The target is [ribosomal protein bS18]-alanine N-acetyltransferase from Fibrobacter, or possibly one domain of it: MLLREMTENDLPQVLELQRELAFQDWNEKQFLSEIRASYAYCVVCEDEAKLLGYAIFHLLGPDSELLSIATRASEQRKGIGSQLLKAGLDKLTENGDQCFLEVRDGNAKARAFYEKHGFKLYSVRKKYYSDGEDAALYKFCR

The starting design is a 75-residue minibinder: DLVEEVKNYDPKKWEKLIRGFLPVTKFEMRLGIRNGRKVVIIEVTYPDGVTYIYYIYFDDEGNLKIDIERKEPSQ

The predicted pose of the binder on its target:
Amino acid sequence: MLLREMTENDLPQVLELQRELAFQDWNEKQFLSEIRASYAYCVVCEDEAKLLGYAIFHLLGPDSELLSIATRASEQRKGIGSQLLKAGLDKLTENGDQCFLEVRDGNAKARAFYEKHGFKLYSVRKKYYSDGEDAALYKFCR
Amino acid sequence: DLVEEVKNYDPKKWEKLIRGFLPVTKFEMRLGIRNGRKVVIIEVTYPDGVTYIYYIYFDDEGNLKIDIERKEPSQ
């Protein structure tokens, strides 16, 4: 099992995983834009060329953000999400950098996962998502 | 207009960059030249007096780049 930066060659499996989980619908161009952005940290977890999960962070000093994190359903509860999250949080500097994220208020599983890893709820944004669901806003301080 | 080009590259990212996640005591945005290249400069000062300076530009391949400098208070 290996953590490494995402490359363009990973995109077929990234798109397949996104479809498997049905949680967002980015196209290839959107992922490619992230890979090429200097402020983006796009990390994958793989085993023998099989992509097990990925995460995308924006590293912008005090306003760093986790944009997306996903693991294959068959590979969940194996610590892959925790390793991906830790990899991005380890990129934070000691200069007081924080990491933010937004998650659907009703997504109890994701919220518990973030809380387990030291994220704390700090705000709720009403009717944030297109279907009217609120967003729970979390932050992590290094 | 460089500001509009940066904004249109990723409007959602632009909105979050301008709005931020943390309260600030000062915010400034301007155009400038850095290393012979036109840049958008965003300076943000936080309640502890620390200032971050973001230099936003496109490289020769058209990719958006952001360089970040951190300054201690009143130095």
């Amino acid at each position: 099992m290996l953590l490494r930066e995402m490359t363009e060659n990973d995109l077929p499996q990234v798109l397949e995983l996104q479809r498997e989980l049905a949680f967002q619908d980015w196209n290839e161009k959107q992922f490619l834009s992230e890979i090429r952005a200097s402020y983006a940290y796009c990390v994958v977890c793989e085993d023998e060329a099989k992509l097990l999960g990925y995460a995308i962070f924006h590293l912008l000093g005090p306003d760093s953000e986790l944009l997306s994190i996903a693991t294959r359903a068959s590979e969940q509860r194996k610590g892959i999400g925790s390793q991906l999250l830790k990899a991005g949080l380890d990129k934070l500097t000691e200069n007081g950098d924080q990491c933010f994220l937004e998650v659907r208020d009703g997504n109890a599983k994701a919220r518990a996962f973030y809380e387990k890893h030291g994220f704390k709820l700090y705000s709720v944004r009403k009717k944030y998502y297109s279907d009217g669901e609120d967003a729970a806003l979390y932050k992590f301080c290094r | 207009d460089l500001v509009e080009e940066v904004k249109n590259y990723d409007p959602k990212k632009w909105e979050k960059l301008i709005r931020g996640f943390l309260p600030v005591t000062k915010f400034e945005m301007r155009l400038g030249i850095r290393n012979g290249r036109k840049v958008v400069i965003i300076e943000v000062t936080y309640p502890d007096g620390v200032t971050y300076i973001y230099y936003i530009y496109f490289d020769d391949e058209g990719n958006l780049k952001i360089d970040i400098e951190r300054k201690e208070p009143s130095q």

The site centers on two target loops. One carries S38 and Y39, just past R36, and meets the binder's fourth strand. The other presents nonpolar L60 and P62 beside acidic D63, with the target's E65 and F100 on nearby strands. All structures and effects on binding described here are computed predictions, not laboratory measurements. Each step makes one substitution in the parent sequence, the best binder so far.

## Step 1: Y46→L

Y46→L, in the binder's second strand, is expected to reduce affinity. The tyrosine rests against target P62, whereas the leucine variant cannot be placed reliably on the target, leaving the cause unclear. Y46 stays.

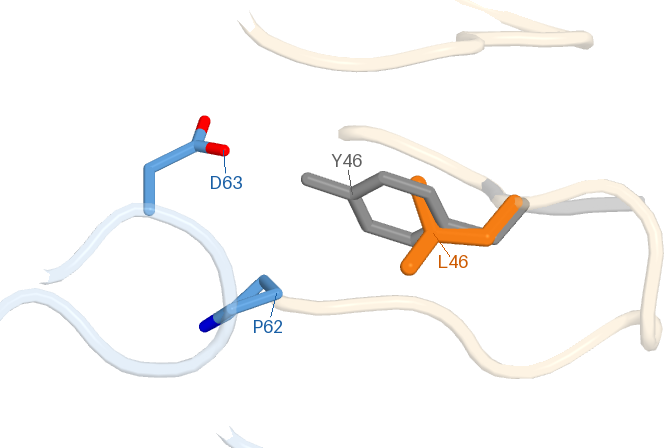
Y46→L overlaid on the parent's pose, with the old side chain gray, the new one orange and target P62 and D63 blue. In every panel, a dashed line is a polar contact in that particular model; the text counts only contacts that most of the models share.

## Step 2: K16→R

Predicted affinity is essentially unchanged by K16→R in the second helix. Lysine forms salt bridges with target E65 and E102, while arginine keeps only the first. Either positive side chain seems to suit this acidic patch, and the parent sequence retains K16.

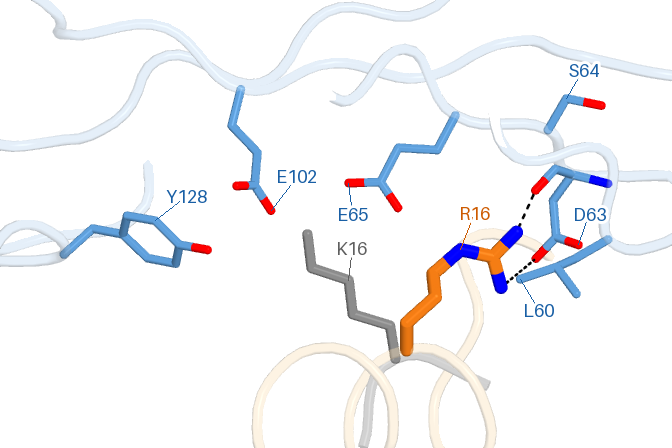
K16→R near target L60, D63, E65 and E102.

## Step 3: Y54→F

In the third strand, Y54→F is computed to be unfavorable. The substitution removes only the hydroxyl that hydrogen-bonds to the backbone of target L60, yet no dependable binding mode emerges. That bond probably helps position the binder, and Y54 is kept.

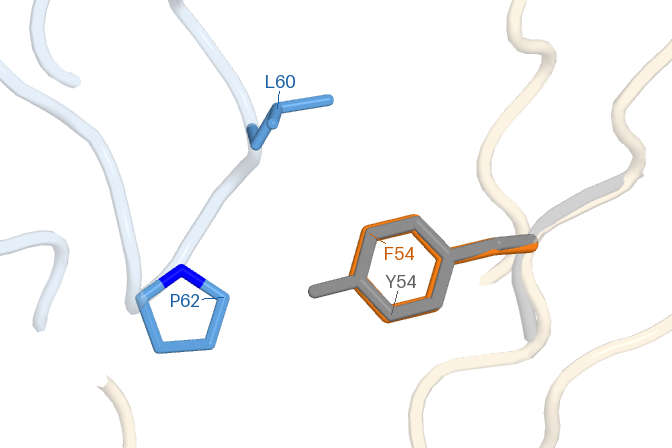
Y54→F overlaid on the parent's pose beside target L60 and P62.

## Step 4: I68→T

I68→T, in the fourth strand, is expected to reduce affinity and is dropped. Isoleucine makes a hydrophobic contact with target L60. Smaller, polar threonine may cover that leucine poorly, although the variant's placement is too uncertain to tell.

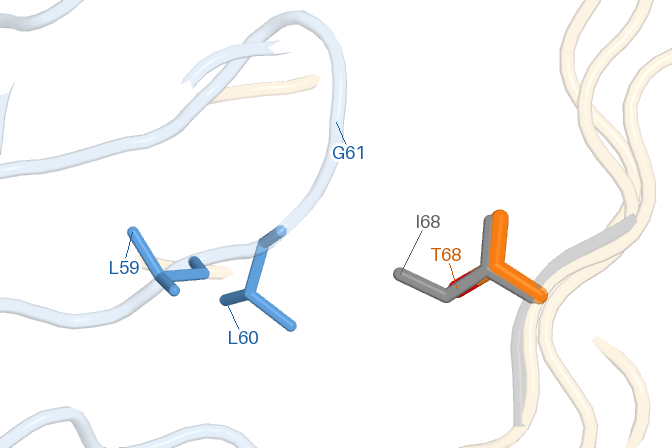
I68→T superimposed on the parent's pose near target L59, L60 and G61.

## Step 5: Y52→R

The third-strand substitution Y52→R is computed to be unfavorable. Tyrosine lies against target P62, and with arginine the modelled complex is unreliable. Aromatic faces pair well with proline rings, so a flexible, charged chain is plausibly a poor replacement. Y52 remains.

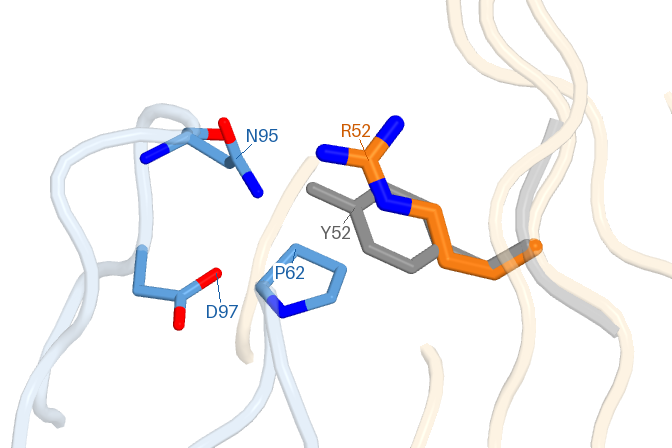
Y52→R overlaid on the parent's pose with target P62, N95 and D97.

## Step 6: L64→Y

Reduced affinity is expected from L64→Y in the fourth strand, so leucine stays. It sits against target Y39, where a larger ring may be hard to accommodate, but the variant yields no trustworthy geometry to check this.

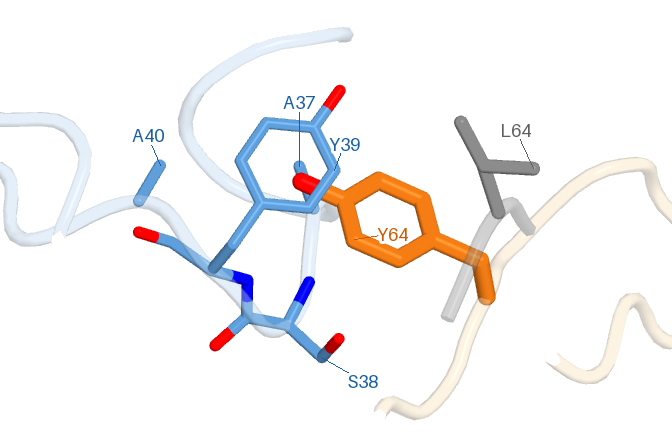
L64→Y superimposed on the parent's pose beside target A37, S38 and Y39.

## Step 7: K65→Q

K65→Q, one position along, is expected to enhance affinity. Lysine merely leans on target S38. Glutamine hydrogen-bonds to the backbone of target R36 and S38 and to the S38 side chain, and also touches A37. Its amide both donates and accepts hydrogen bonds, which likely suits this polar stretch.

Elsewhere, binder E61 gains a salt bridge with target R36, and binder D67 a hydrogen bond to target S38. Q65 enters the parent sequence.

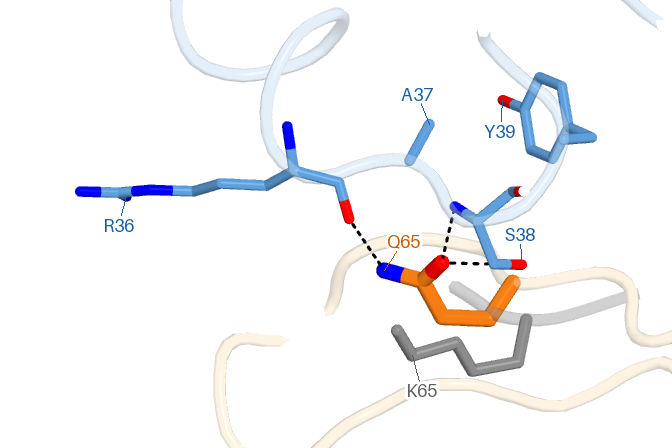
K65→Q with target R36, A37, S38 and Y39.

## Step 8: Q65→E

Q65→E is computed to be strongly unfavorable and is discarded. Glutamine's hydrogen bonds to target R36 and S38 give way to a complex with no well-defined arrangement. Glutamate has nearly the same shape, but it is charged and its side chain cannot donate a hydrogen bond, likely a poor match for backbone carbonyls.

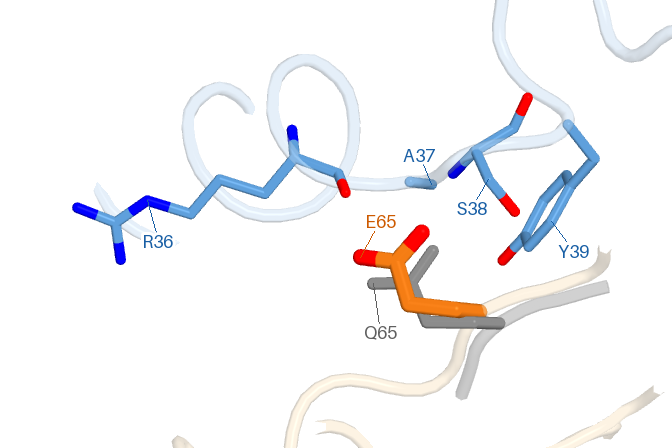
Q65→E overlaid on the parent's pose near target R36, A37 and S38.

## Step 9: K13→L

In the second helix, K13→L is computed to be favorable. Lysine contacts target Y39 and hydrogen-bonds to target H58, while leucine keeps only the Y39 contact. A nonpolar side chain may sit more comfortably against that ring, with no charge to strip of water.

Binder F21 also gains contacts with target D63 and F100, while the recent bonds from binder E61 and D67 disappear. The parent sequence now carries K13→L/K65→Q.

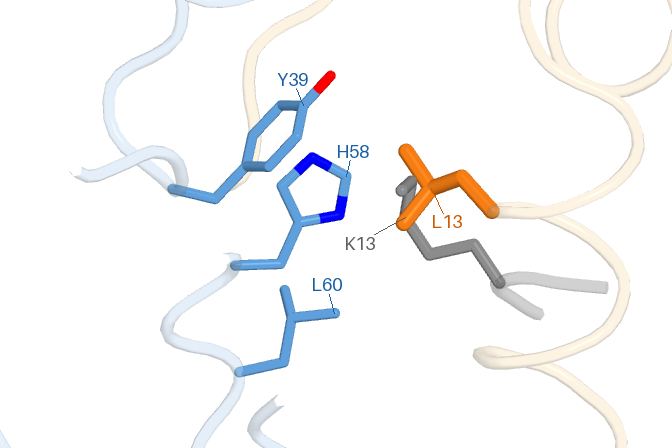
K13→L among target Y39, H58 and L60.

## Step 10: Q65→M

Q65→M is expected to reduce affinity and is not kept. Methionine still touches target S38 but makes none of glutamine's hydrogen bonds to R36 and S38, suggesting that similar reach is not enough.

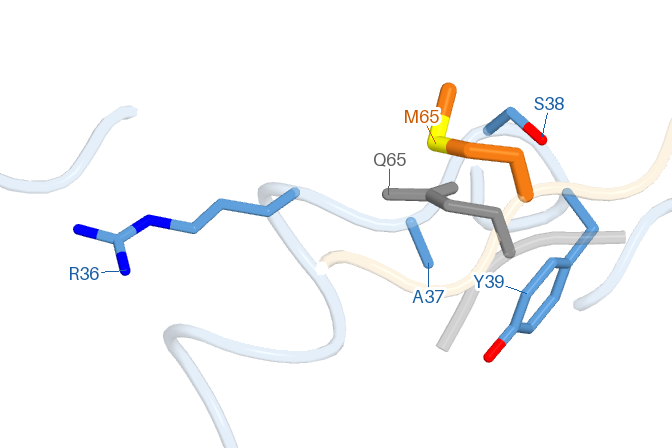
Q65→M beside target R36, A37 and S38.

## Step 11: Q65→F

A large reduction in affinity is expected from Q65→F. The ring lies against target S38, again at the expense of the hydrogen bonds. An added contact between binder L64 and target Y39 apparently cannot compensate, and Q65 stays.

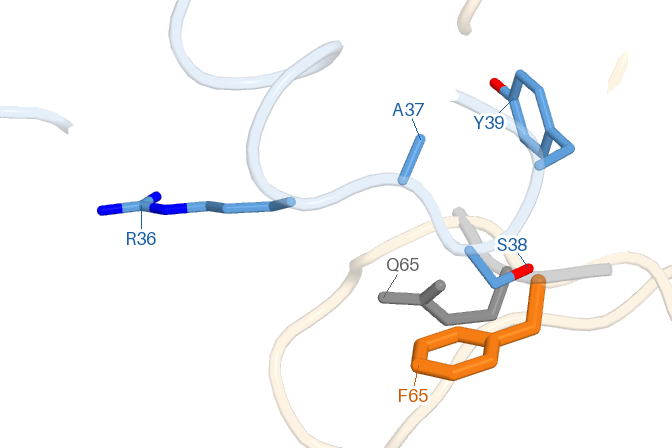
Q65→F with target R36, S38 and Y39.

## Step 12: Q65→L

Q65→L is computed to be strongly unfavorable. Leucine likewise trades the hydrogen bonds for simple contact with target S38. All three nonpolar replacements also cost binder L22 its contact with target Q98. Glutamine is retained, and its amide seems to be what sets it apart.

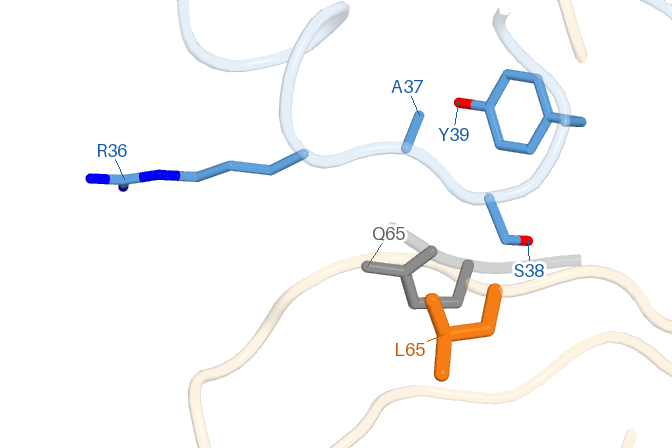
Q65→L next to target R36, A37 and S38.

## Step 13: R70→K

R70→K, in the fourth strand, is computed to be neutral. Arginine's contact with target N95 is exchanged for a salt bridge to target E94, while binder L22 loses target F100 and binder Y46 loses a hydrogen bond to target D63. Gains and losses may cancel, and R70 remains.

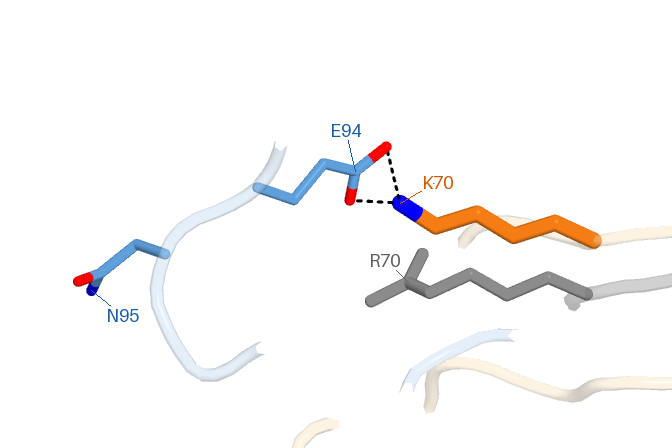
R70→K near target E94 and N95.

## Step 14: Y46→E

Little change in affinity is expected from Y46→E. In this parent sequence, tyrosine contacts target P62 and hydrogen-bonds to D63, whereas glutamate only grazes P62. New contacts from binder L64 to target Y39 and binder I68 to target G61 may offset the loss. The substitution is not adopted.

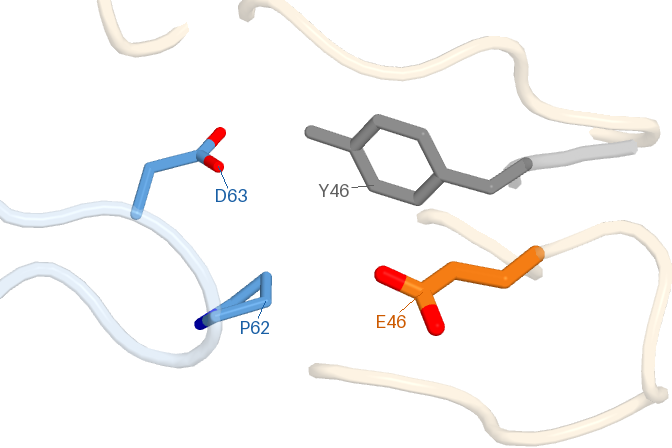
Y46→E beside target P62 and D63.

## Step 15: Y46→M

Y46→M is also computed to be neutral, so Y46 stays. Methionine scarcely reaches target P62 and gives up the bond to D63, suggesting that neither interaction is essential here. The contacts do not explain why leucine fares worse in step 1, though its parent sequence is different.

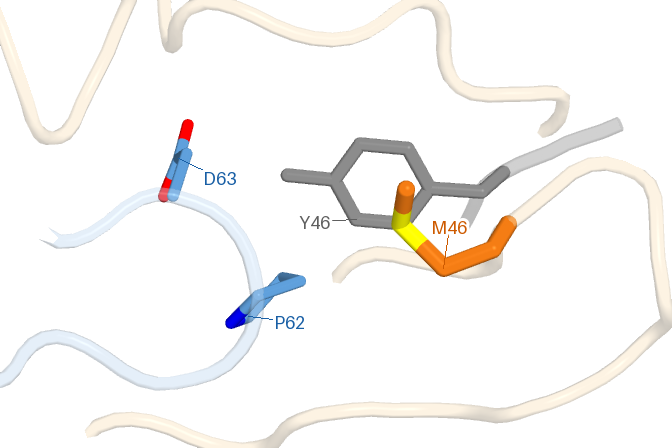
Y46→M with target P62 and D63.

## Step 16: L64→W

L64→W is expected to reduce affinity sharply and is dropped. Leucine now only brushes target A37 and Y39, and tryptophan makes just a glancing contact with Y39. Meanwhile, binder F21 loses its packing against target D63 and F100. Together with L64→Y, this suggests that a bulky ring here disturbs how the binder sits.

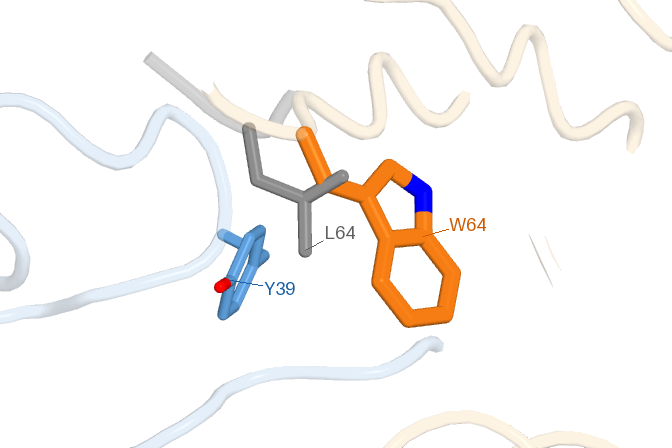
L64→W next to target Y39.

## Step 17: Y54→V

The computed effect of Y54→V is strongly unfavorable. Tyrosine both nestles against target L60 and bonds to its backbone, while short valine makes no lasting target contact. Since phenylalanine also falls short, the position probably needs a hydroxyl held at the ring's full reach. Y54 is kept.

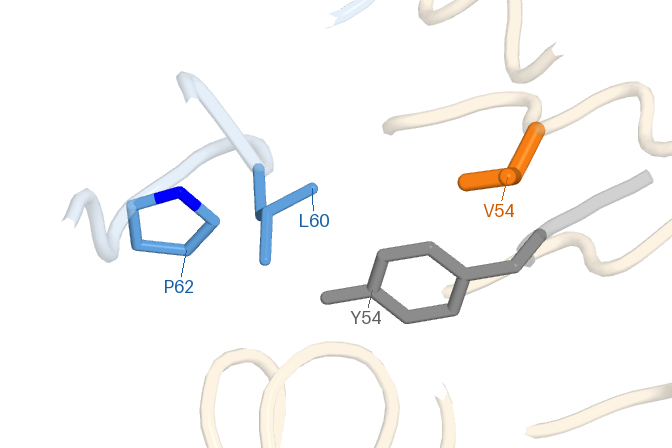
Y54→V near target L60 and P62.

## Step 18: V44→K

V44→K, in the second strand, is expected to enhance affinity greatly. Valine has no consistent contact with the target, but lysine forms a salt bridge with target D63. Its length and positive charge plausibly bring an idle position into the interface.

New contacts also form from binder K16 to target L60 and binder F21 to target L137, and binder R70 hydrogen-bonds to the backbone of target N95. K44 is carried forward.

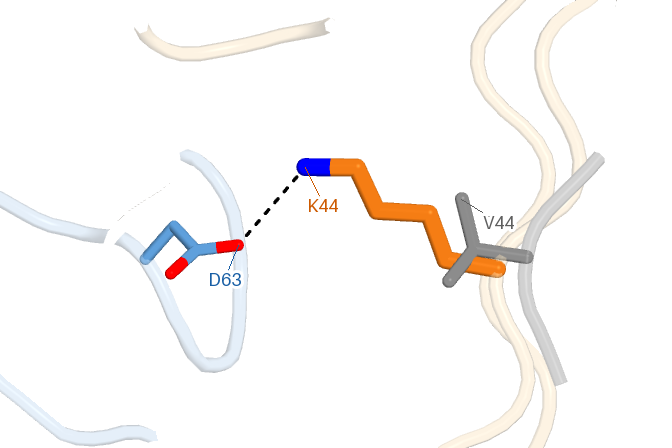
V44→K beside target D63.

## The resulting design

The best design overall carries K13→L/V44→K/K65→Q. It is computed to be far more favorable than the start, and its interface is predicted with confidence.

Its sequence is: DLVEEVKNYDPKLWEKLIRGFLPVTKFEMRLGIRNGRKVVIIEKTYPDGVTYIYYIYFDDEGNLQIDIERKEPSQ

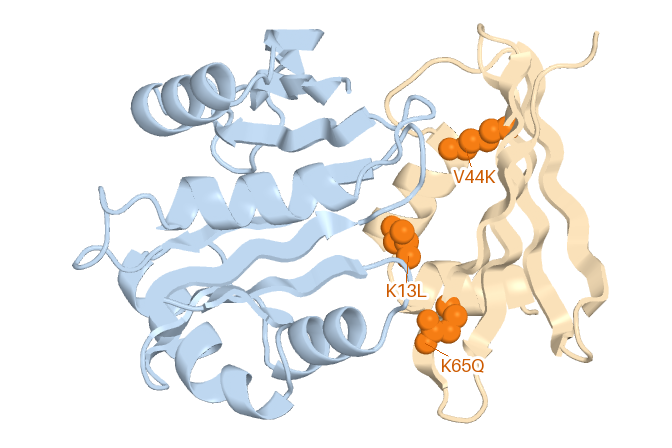
The final complex, with the target pale blue, the binder pale orange and the K13→L/V44→K/K65→Q side chains as orange spheres.

The predictions favor a binder with well-placed polar anchors: glutamine at 65 for target R36 and S38, tyrosine at 54 for the backbone of target L60, and lysine at 44 for target D63. Around these, they favor leucine at 13 against target Y39, tyrosine at 52 against target P62, and isoleucine at 68 against target L60. Binder F21 and L22 cover target F100 and make backbone hydrogen bonds to D63, though neither is varied here.

Lysine and arginine serve about equally at binder positions 16 and 70, and position 46 tolerates glutamate or methionine in a design carrying L13 and Q65. The predictions disfavor charged or nonpolar replacements at 65, bulky aromatics at 64, loss of the hydroxyl at 54 and, at least in the starting design, leucine at 46, arginine at 52 and threonine at 68.